The target is a peptidase S26 domain-containing protein from a Planctomycetota bacterium, and the sequence used here may represent just one domain. Its binding site is formed by short stretches of strand and neighboring loops in the C-terminal half.

Target sequence: MKAPAIRRLQVNLRRLSWAISLGAICYLAWRFESLTLPANGCSPLARFQVGQTLLTDSHPKIMAVGDALLFRAAGEIHLARVAALRGSDGLDSRTGGSALQTVDGDLGLWVLADNPRCPGRDSSSLGWIKGDDVCARVLFVWPW

The binder is an antibody Fv, with residues numbered sequentially along each chain rather than by an antibody convention.

Starting heavy and light chains: VH: EVQLLESGGGLVQPGGSLRLSCAASGFTISKYAMSWVRQAPGKGLEWVSAIYVIEGETYYADSVKGRFTISRDNSKNTLYLQMNSLRAEDTAVYYCAKLDAALDYWGQGTLVTVSS VL: DIQMTQSPSSLSASVGDRVTITCRASQSVENRLNWYQQKPGKAPKLLIYAASTLQSGVPSRFSGSGSGTDFTLTISSLQPEDFATYYCQQNYPPPKLTFGQGTKVEIK

Modelled complex:
């Protein structure tokens, strides 16, 4: 009596553990993506070299001044660095606003490319980009 | 080739209004920020206004805020500066310029003289 | 707002001289500092952007250096066509652009 019931409980706990592990793997695959910089291109940010692989958070919850990001403008994806943030209070991070903000649709990001020999669009011609146009936050170069 | 041609300058009395135009060719005006810069006779360059691409946000120097309005007509590939409540200190050559990290292309300028 | 201060306000030099113009920002602009040349009766012309990158078609005798708050434009061997007024301009962080007051270069 007890041995069959204990075995059934053990199998059910193992199935739950496996399902939790699969769910975690699916969540990580959904959220985190890798991007390899094309060897025949250039990098708008000097800290990244062509051919490197970047690990990105494609559903970023937060953004800070200094972060590298991918954003969409004019139907294209661009790489740039956050120079300033403007939250829902309208305050610029340089003049009293927070340098760490939650990413929502109304978040303003002033983003800059720092390799002028690579034609990367940034806020110098586009203006403030919106949180809705953020595609990913760059975490680090992979492998480290 | 990128070209910018300003027009609409002239003599106007204080308190009057004037609209400057800047016809662009060689690029699409809606894809770049654009700026107006002025230079009073014998003086240095002074930034006046800019219009950006995303949301079309506009910015003004404090000396002109509330009196000047920058705009563009993408179908005509043309930048405008509507100048109202003009003052003697607004007398200058007004340049339009394409803004792509720097003011890389400039027009020839149009003279605005505000005098009674 | 970021104030830009150029030095000197004017200078005289002979053809072949090395000329140095400085620009100081009231706070860091990183490398977002541009240099323009303006000849009398003409529109300004971009010489250098991002502190040190030459615009296409600009002679190699022009060079820029610096970052943060202190920037330098250098003309390695002054030519007769370099008689002009030079302006620095910051674009960091926008939305306002600020010019220096200008430096007039006169050739003896």
């Amino acid at each position: 009596m007890k041995a069959p019931a204990i075995r059934r409980l053990q199998v059910n706990l193992r199935r739950l553990s496996w399902a939790i592990s699969l769910g975690a793997i699916c969540y990580l695959a959904w959220r985190f993506e890798s991007l390899t910089l094309p060897a025949n291109g250039c990098s708008p940010l000097a800290r990244f070299q062509v051919g490197q692989t970047l690990l990105t958070d494609s559903h970023p919850k937060i953004m800070a001044v200094g972060d590298a990001l991918l954003f969409r403008a004019a139907g294209e994806i661009h790489l740039a660095r956050v120079a300033a943030l403007r939250g829902s209070d309208g305050l610029d991070s340089r003049t009293g606003g927070s340098a760490l903000q939650t990413v929502d649709g109304d978040l303003g990001l002033w983003v800059l490319a720092d390799n002028p020999r690579c034609p990367g669009r940034d806020s110098s011609s586009l203006g403030w980009i919106k949180g809705d146009d953020v595609c990913a936050r760059v975490l680090f170069v992979w492998p480290w | 080739e990128v070209q910018l041609l300003e027009s609409g300058g002239g003599l106007v009395q204080p308190g009057g209004s004037l609209r400057l135009s800047c016809a662009a060719s060689g690029f699409t005006i809606s894809k770049y920020a654009m700026s107006w810069v002025r230079q009073a006779p014998g003086k240095g360059l002074e930034w006046v206004s800019a219009i950006y691409v995303i949301e079309g946000e506009t910015y003004y120097a404090d000396s002109v805020k509330g009196r000047f309005t920058i705009s563009r007509d993408n179908s005509k590939n043309t930048l405008y500066l509507q100048m109202n409540s003009l003052r003697a200190e607004d007398t200058a050559v007004y340049y339009c310029a394409k803004l792509d990290a720097a003011l890389d292309y400039w027009g020839q300028g149009t003279l605005v003289t505000v005098s009674s | 707002d970021i104030q830009m201060t150029q030095s000197p306000s004017s200078l005289s030099a002979s053809v072949g001289d090395r000329v140095t113009i400085t620009c100081r920002a009231s706070q860091s602009v990183e490398n977002r500092l541009n240099w323009y040349q303006q000849k009398p009766g003409k529109a300004p012309k971009l010489l250098i952007y991002a502190a040190s990158t030459l615009q296409s078609g600009v002679p190699s005798r022009f060079s820029g250096s610096g970052s943060g708050t202190d920037f330098t434009l250098t003309i390695s061997s002054l030519q007769p066509e370099d008689f002009a007024t030079y302006y620095c301009q910051q674009n960091y962080p926008p939305p306002k652009l600020t010019f220096g007051q200008g430096t007039k270069v006169e050739i003896k």

All structures and changes in binding described here come from computation, and none has been checked by experiment.

At the start, heavy CDR-H2 lies along the target from Ser125 to Lys130, while the light chain reaches target Arg81, Arg94, Leu112 and Pro116. Each variant is made from the working design, the best so far, and compared with it.

## Variant 1: heavy 33 and light 27

The substitutions are heavy Ala33 to Leu and light Gln27 to Ala. Ala33, in CDR-H1, rests against target Ser125 and shares a backbone hydrogen bond with it. Gln27, in CDR-L1, has no lasting target contact.

Predicted stability is essentially unchanged, so the starting design stays. Leu33 still touches Ser125, now joined by heavy Leu99, but its backbone bond disappears, as does the bond from heavy Tyr59 to target Trp128. Added packing may simply offset lost hydrogen bonds.

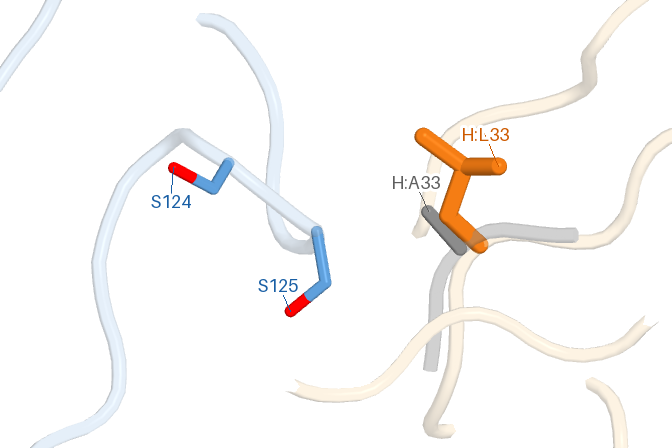
Heavy Ala33 to Leu beside target Ser124 and Ser125, with the old side chain gray, the new one orange and target residues blue. Throughout, dashed lines are the polar contacts of just the one model drawn; a bond that most other predictions lack is treated as absent in the text.

## Variant 2: heavy 31 and light 53

Heavy Lys31 goes to Asp and light Thr53 to Tyr. The backbone of Lys31, in CDR-H1, hydrogen-bonds to target Arg121, while Thr53, in CDR-L2, only grazes target Pro116.

The pair is predicted to stabilize the complex and enters the working design. Asp31 keeps the backbone bond, and Tyr53 lies against both Pro116 and Arg117. Aromatic rings pack well on proline and arginine, which offers one explanation. Removing a positive charge near Arg121 could also help.

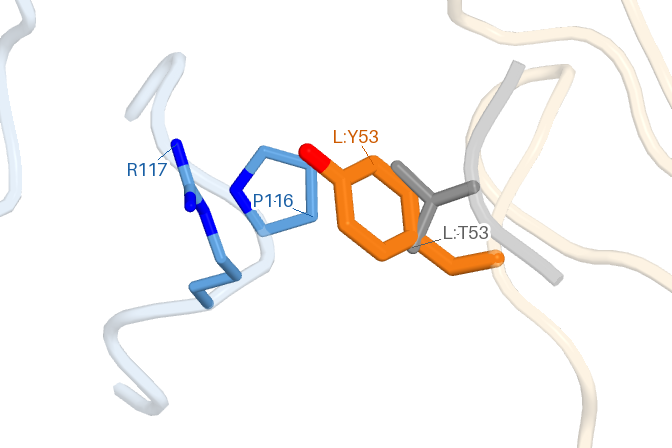
Light Thr53 to Tyr, with target Pro116 and Arg117.

## Variant 3: heavy 55 and light 95

This variant changes heavy Glu55 to Asp and light Pro95 to Tyr. Glu55, in CDR-H2, both leans on target Lys130 and forms a salt bridge with it. Pro95, in CDR-L3, sits against target Trp110.

The prediction shows no appreciable shift, and neither substitution is kept. The shorter Asp55 holds the salt bridge without the packing, Tyr95 hardly reaches Trp110, and light Arg32 gains a salt bridge to target Asp114. These gains and losses may roughly cancel.

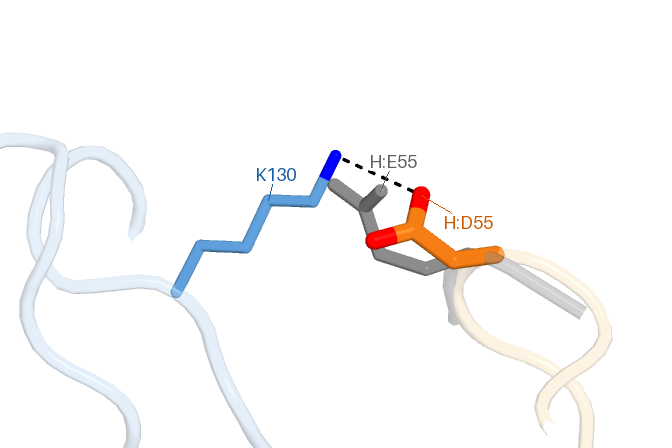
Heavy Glu55 to Asp, with target Lys130.

## Variant 4: heavy 55 and light 92

Heavy Glu55 to Asp, at the Lys130 salt bridge, now comes with light Tyr92 to Gly. Tyr92, in CDR-L3, has no persistent target contact at this stage.

This combination is predicted to destabilize the complex and is dropped. Asp55 loses the salt bridge, Gly92 just brushes target Arg94 and Trp110, and light Tyr53 slips off Arg117. Since Asp55 also appeared in a neutral variant, suspicion falls on glycine, which may loosen the loop, though neither substitution is tested alone.

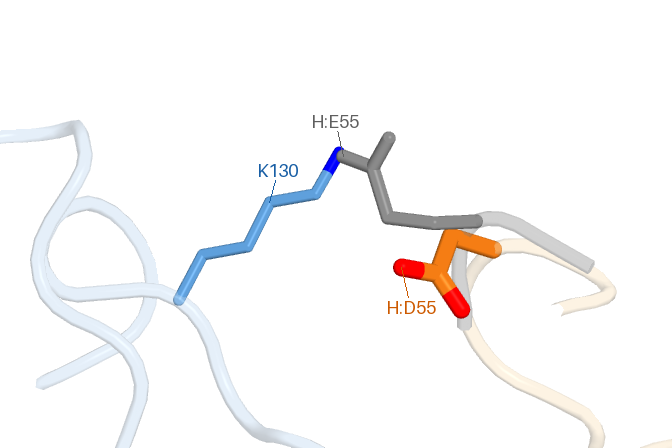
Heavy Glu55 to Asp, shown beside target Lys130.

## Variant 5: heavy 31 and 101

Heavy Asp31 changes to Asn and heavy Ala101 to Ser. Asp31 bonds to Arg121 through its backbone, and Ala101, in CDR-H3, skims target Ser124.

Computed stability stays about level, and the working design stands. Both new residues repeat the contacts of the old ones. A backbone bond needs no particular side chain, and the negative charge at heavy 31 appears dispensable.

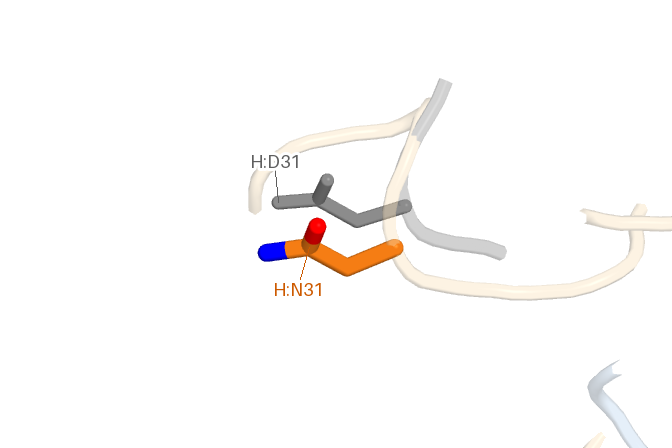
Heavy Asp31 to Asn, with no target residue near enough to be drawn.

## Variant 6: heavy 53 and light 94

Here heavy Val53 becomes Tyr and light Pro94 becomes Trp. Val53, in CDR-H2, nestles against target Leu126 and pairs with its backbone. Pro94, in CDR-L3, contacts target Arg94 and Trp110.

A large destabilization is predicted, and the variant is discarded. Tyr53 touches Leu126 and reaches target Ala74, but its backbone bond shifts to Ser125. Light Trp94 keeps Arg94 and loses Trp110. Either bulky ring could be disturbing a close fit.

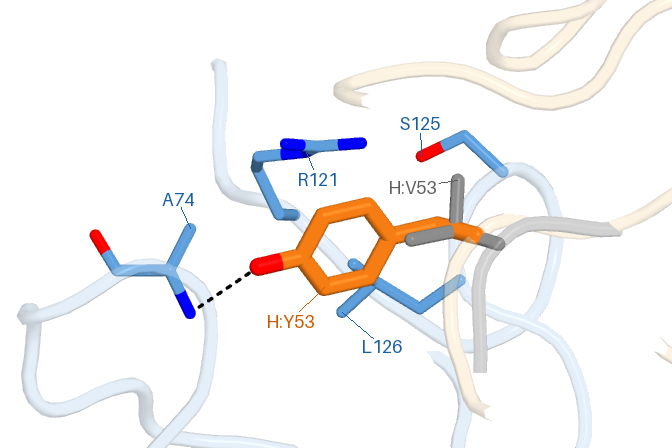
Heavy Val53 to Tyr, with target Ala74, Arg121, Ser125 and Leu126.

## Variant 7: heavy 31 and light 53

The substitutions are heavy Asp31 to Thr and light Tyr53 to Arg. Asp31 makes the backbone bond to Arg121, and Tyr53 covers Pro116 and Arg117.

Together they are predicted to destabilize the complex, so neither is adopted. Thr31 preserves the bond. Light Arg53 touches Pro116 and hydrogen-bonds to its backbone, but no longer packs against Arg117. Trading a ring for a positive charge beside a target arginine is the likelier cost.

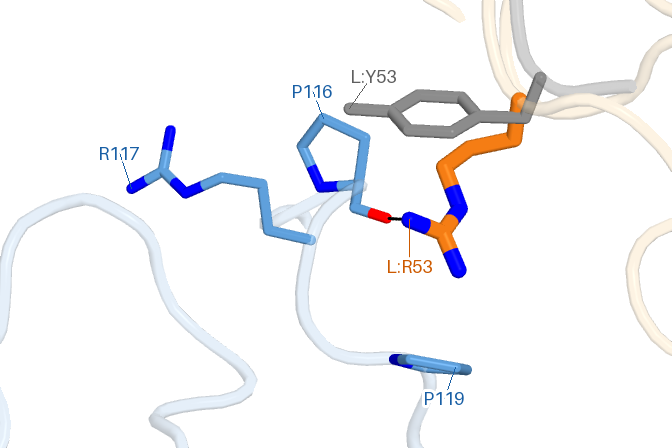
Light Tyr53 to Arg, with target Pro116, Arg117 and Pro119.

## Variant 8: heavy 31 and 32

Within CDR-H1, heavy Asp31 goes to Leu and Tyr32 to Thr. Asp31 holds its backbone bond to Arg121, while Tyr32 has only glancing contact with Arg121 and Ser125.

The model predicts a more stable complex, and both substitutions are carried forward. Leu31 retains the bond and Thr32 only brushes Ser125. The backbone partner of Ser125 switches from heavy Ala33 to heavy Val53. CDR-H2 may therefore sit more snugly, but the contacts do not clearly explain the gain.

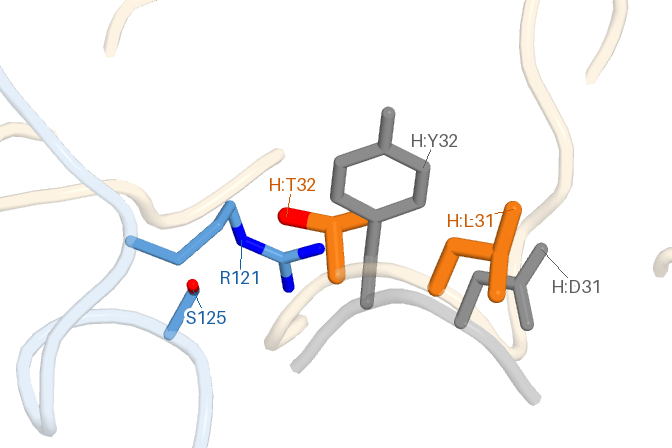
Heavy Asp31 to Leu and Tyr32 to Thr, with target Arg121 and Ser125.

## Variant 9: heavy 52 and 100

Heavy Tyr52 changes to His and heavy Asp100 to Phe. Tyr52, in CDR-H2, lies across target Trp110, Ser125, Leu126 and Gly127. Asp100, in CDR-H3, lightly touches Ser124 and Ser125.

These substitutions are predicted to destabilize the complex strongly and are set aside. His52 keeps the same neighbors, while Phe100 makes only faint contacts. Light Arg32 gains a salt bridge to target Asp122, but heavy Tyr59 loses its bond to Trp128. The smaller, more polar histidine may fill its space poorly, or phenylalanine may be ill suited to the serine-rich loop.

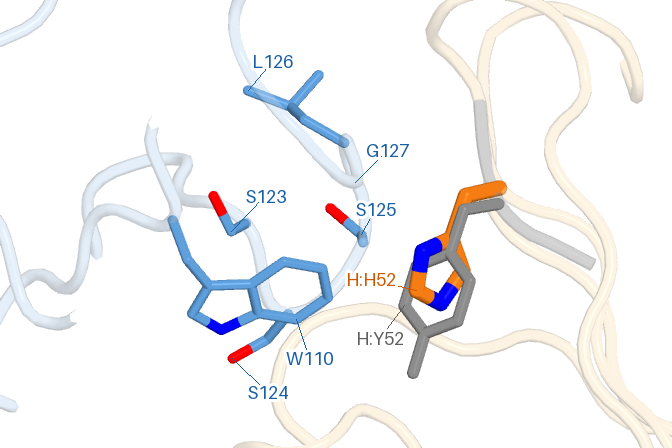
Heavy Tyr52 to His, with target Trp110 and the stretch from Ser123 to Gly127.

## Variant 10: light 53 and 93

Light Tyr53 returns to Thr and light Pro93 becomes Gly. Tyr53 covers Pro116 and Arg117. Pro93, in CDR-L3, rests on target Trp110 and Leu112 and bonds to Arg94 through its backbone.

Predicted stability falls, leaving the working design as it is. Thr53 reaches only Pro116, and Gly93 keeps just a trace of contact with Arg94, whose hydrogen bond passes to the backbone of light Tyr92. Both substitutions remove packing, and glycine probably also makes the loop more flexible.

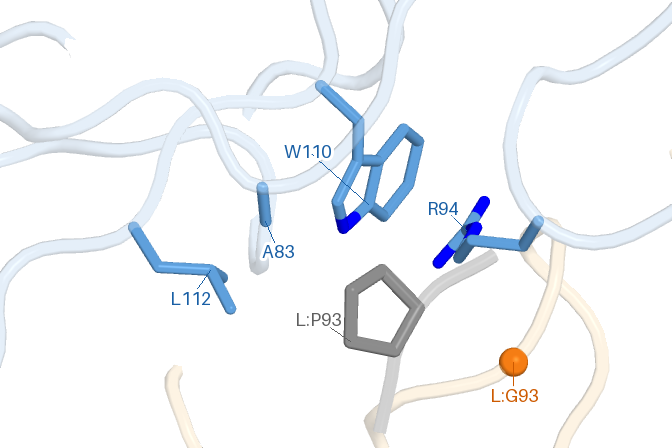
Light Pro93 to Gly, with target Ala83, Arg94, Trp110 and Leu112.

## Variant 11: light 94 and 96

In CDR-L3, light Pro94 goes to Phe and Lys96 to Pro. Pro94 contacts target Arg94 and Trp110, whereas Lys96 has no regular partner on the target.

Stabilization of the complex is predicted, and this becomes the working design. Phe94 settles among target Ala84, Asp92, Arg94, Trp110 and Trp128, and its backbone bonds to Arg94. Pro96 grazes Arg94, and light Pro93 gains a backbone bond to Trp110. Phenylalanine seems to fill a tryptophan-lined hollow that the larger Trp94 of variant 6 did not engage as fully. Pro96 may help by stiffening the loop.

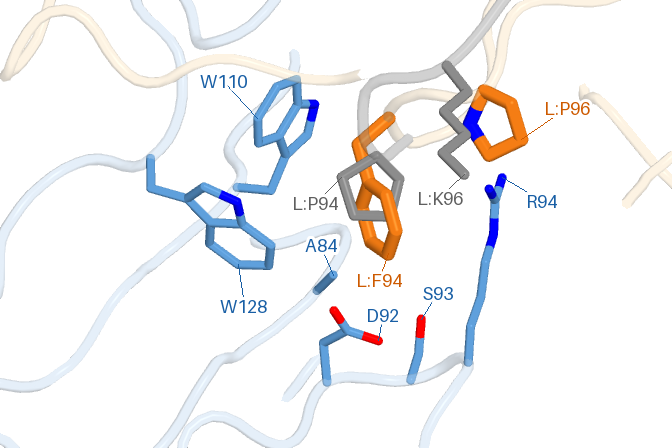
Light Pro94 to Phe and Lys96 to Pro, with target Ala84, Asp92, Ser93, Arg94, Trp110 and Trp128.

## Variant 12: light 54 and 92

Light Leu54 changes to Tyr and light Tyr92 to Leu. Leu54, in CDR-L2, just reaches Arg117. Tyr92 now packs against Leu112 and bonds to Arg94 through its backbone.

The complex is predicted to be destabilized, and the variant is not kept. Tyr54 finds no stable contact, while Leu92 loses the hydrogen bond and scarcely meets Leu112. Together with variant 4, this suggests that tyrosine at light 92 helps hold CDR-L3 in shape.

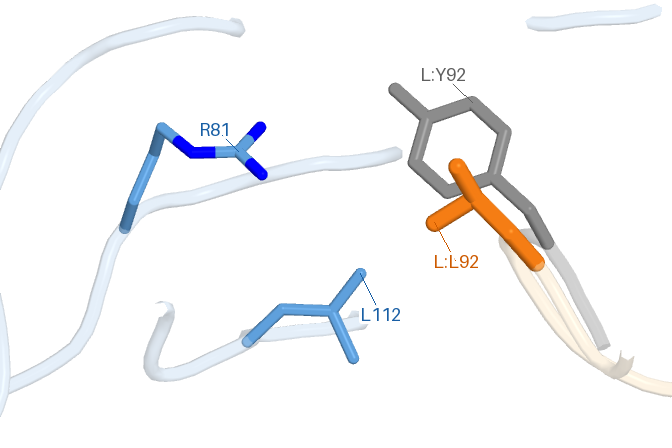
Light Tyr92 to Leu, with target Arg81 and Leu112.

## Variant 13: heavy 54 and light 49

This variant takes heavy Ile54 to Phe and light Tyr49 to Gln. Ile54, in CDR-H2, pairs with the Leu126 backbone and packs against target Leu126 and Ile129. Tyr49, a framework residue, touches Pro116.

Little changes in predicted stability, so the working design remains. Both replacements keep those contacts, and heavy Asp100 comes close to the like-charged target Asp122. The nonpolar patch beside heavy 54 apparently accepts either hydrophobic side chain.

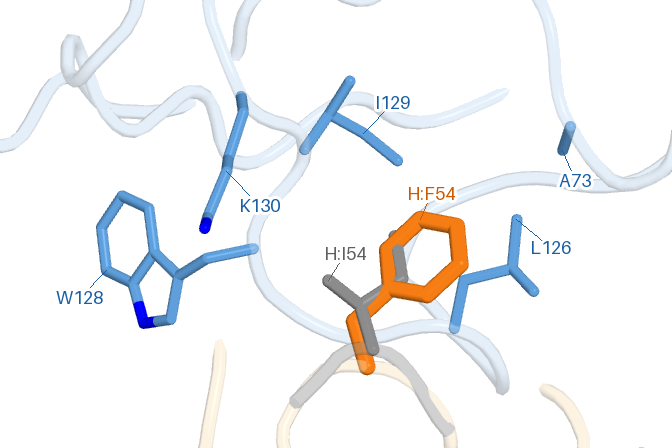
Heavy Ile54 to Phe, with target Ala73, Leu126, Trp128, Ile129 and Lys130.

## Variant 14: heavy 33 and 59

Heavy Ala33 goes to Leu and heavy Tyr59 to Asn. Ala33 sits against Ser125, and Tyr59, in CDR-H2, hydrogen-bonds to Trp128.

The pair is predicted to destabilize the complex sharply and is rejected. Leu33 still meets Ser125, but Asn59 loses touch with the target. Heavy Val53 loses its backbone bond to Leu126, and the salt bridges from heavy Glu55 to Lys130 and heavy Glu57 to target Arg86 both break. New contacts from Val53 and light Arg32 do not compensate. Leu33 was tolerated in variant 1 even without the Trp128 bond, so losing the tyrosine ring itself may unseat CDR-H2, perhaps aggravated by leucine's bulk.

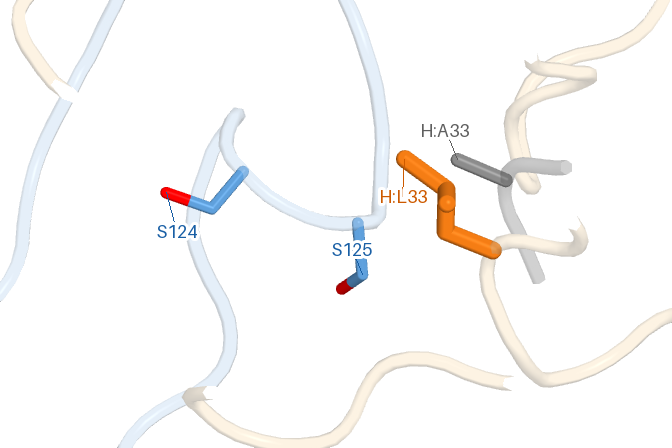
Heavy Ala33 to Leu, shown with target Ser124 and Ser125.

## Variant 15: light 53 and 94

Light Tyr53 reverts to Thr and light Phe94 to Pro. Tyr53 covers Pro116 and Arg117, while Phe94 occupies the hollow by Trp110 and Trp128.

The double reversion is predicted to destabilize the complex and is not retained. Thr53 loses Arg117, and Pro94 keeps only the tryptophans. Light Pro93 trades its bond to Trp110 for packing, and light Tyr92 leaves Leu112. This supports a role for the aromatic rings without separating their contributions.

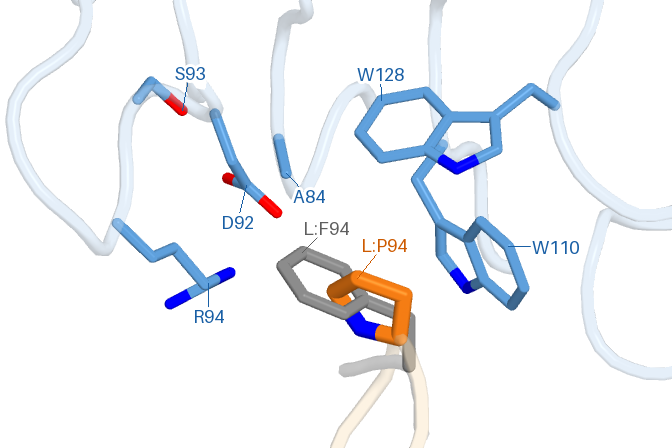
Light Phe94 to Pro, with target Ala84, Asp92, Ser93, Arg94, Trp110 and Trp128.

The best design overall is variant 11, predicted to form a much more stable complex than the start, with a confidently modelled interface. It carries heavy Lys31 to Leu and Tyr32 to Thr, plus light Thr53 to Tyr, Pro94 to Phe and Lys96 to Pro.

Final heavy and light chains: VH: EVQLLESGGGLVQPGGSLRLSCAASGFTISLTAMSWVRQAPGKGLEWVSAIYVIEGETYYADSVKGRFTISRDNSKNTLYLQMNSLRAEDTAVYYCAKLDAALDYWGQGTLVTVSS VL: DIQMTQSPSSLSASVGDRVTITCRASQSVENRLNWYQQKPGKAPKLLIYAASYLQSGVPSRFSGSGSGTDFTLTISSLQPEDFATYYCQQNYPFPPLTFGQGTKVEIK

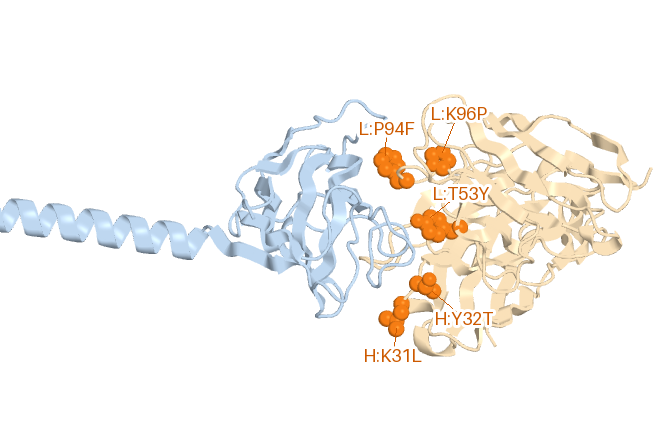
The whole final complex, with the target pale blue, the binder pale orange and side chains that differ from the start as orange spheres.

Although the substitutions were tested in pairs, the predictions favor a consistent arrangement. On the heavy chain, CDR-H2 pairs its backbone with target Ser125 and Leu126, with tyrosines at 52 and 59, a compact valine at 53 and a hydrophobic residue at 54. Acidic residues at heavy 55 and 57 meet target Lys130 and Arg86. Heavy 31 binds through its backbone and accepts varied side chains, with Leu31 beside Thr32 faring best.

On the light chain, the predictions favor tyrosine at 53 over target Pro116 and Arg117, and phenylalanine at 94 by target Trp110 and Trp128, supported by Tyr92 and prolines at 93 and 96. Light Glu30 and Arg32 supply complementary charges for target Arg81 and Asp114. The changes to avoid are those found in variants predicted to destabilize the complex: glycine at light 92 or 93, leucine at light 92, arginine at light 53, smaller polar replacements for the CDR-H2 tyrosines, and bulky rings at heavy 53 or 100.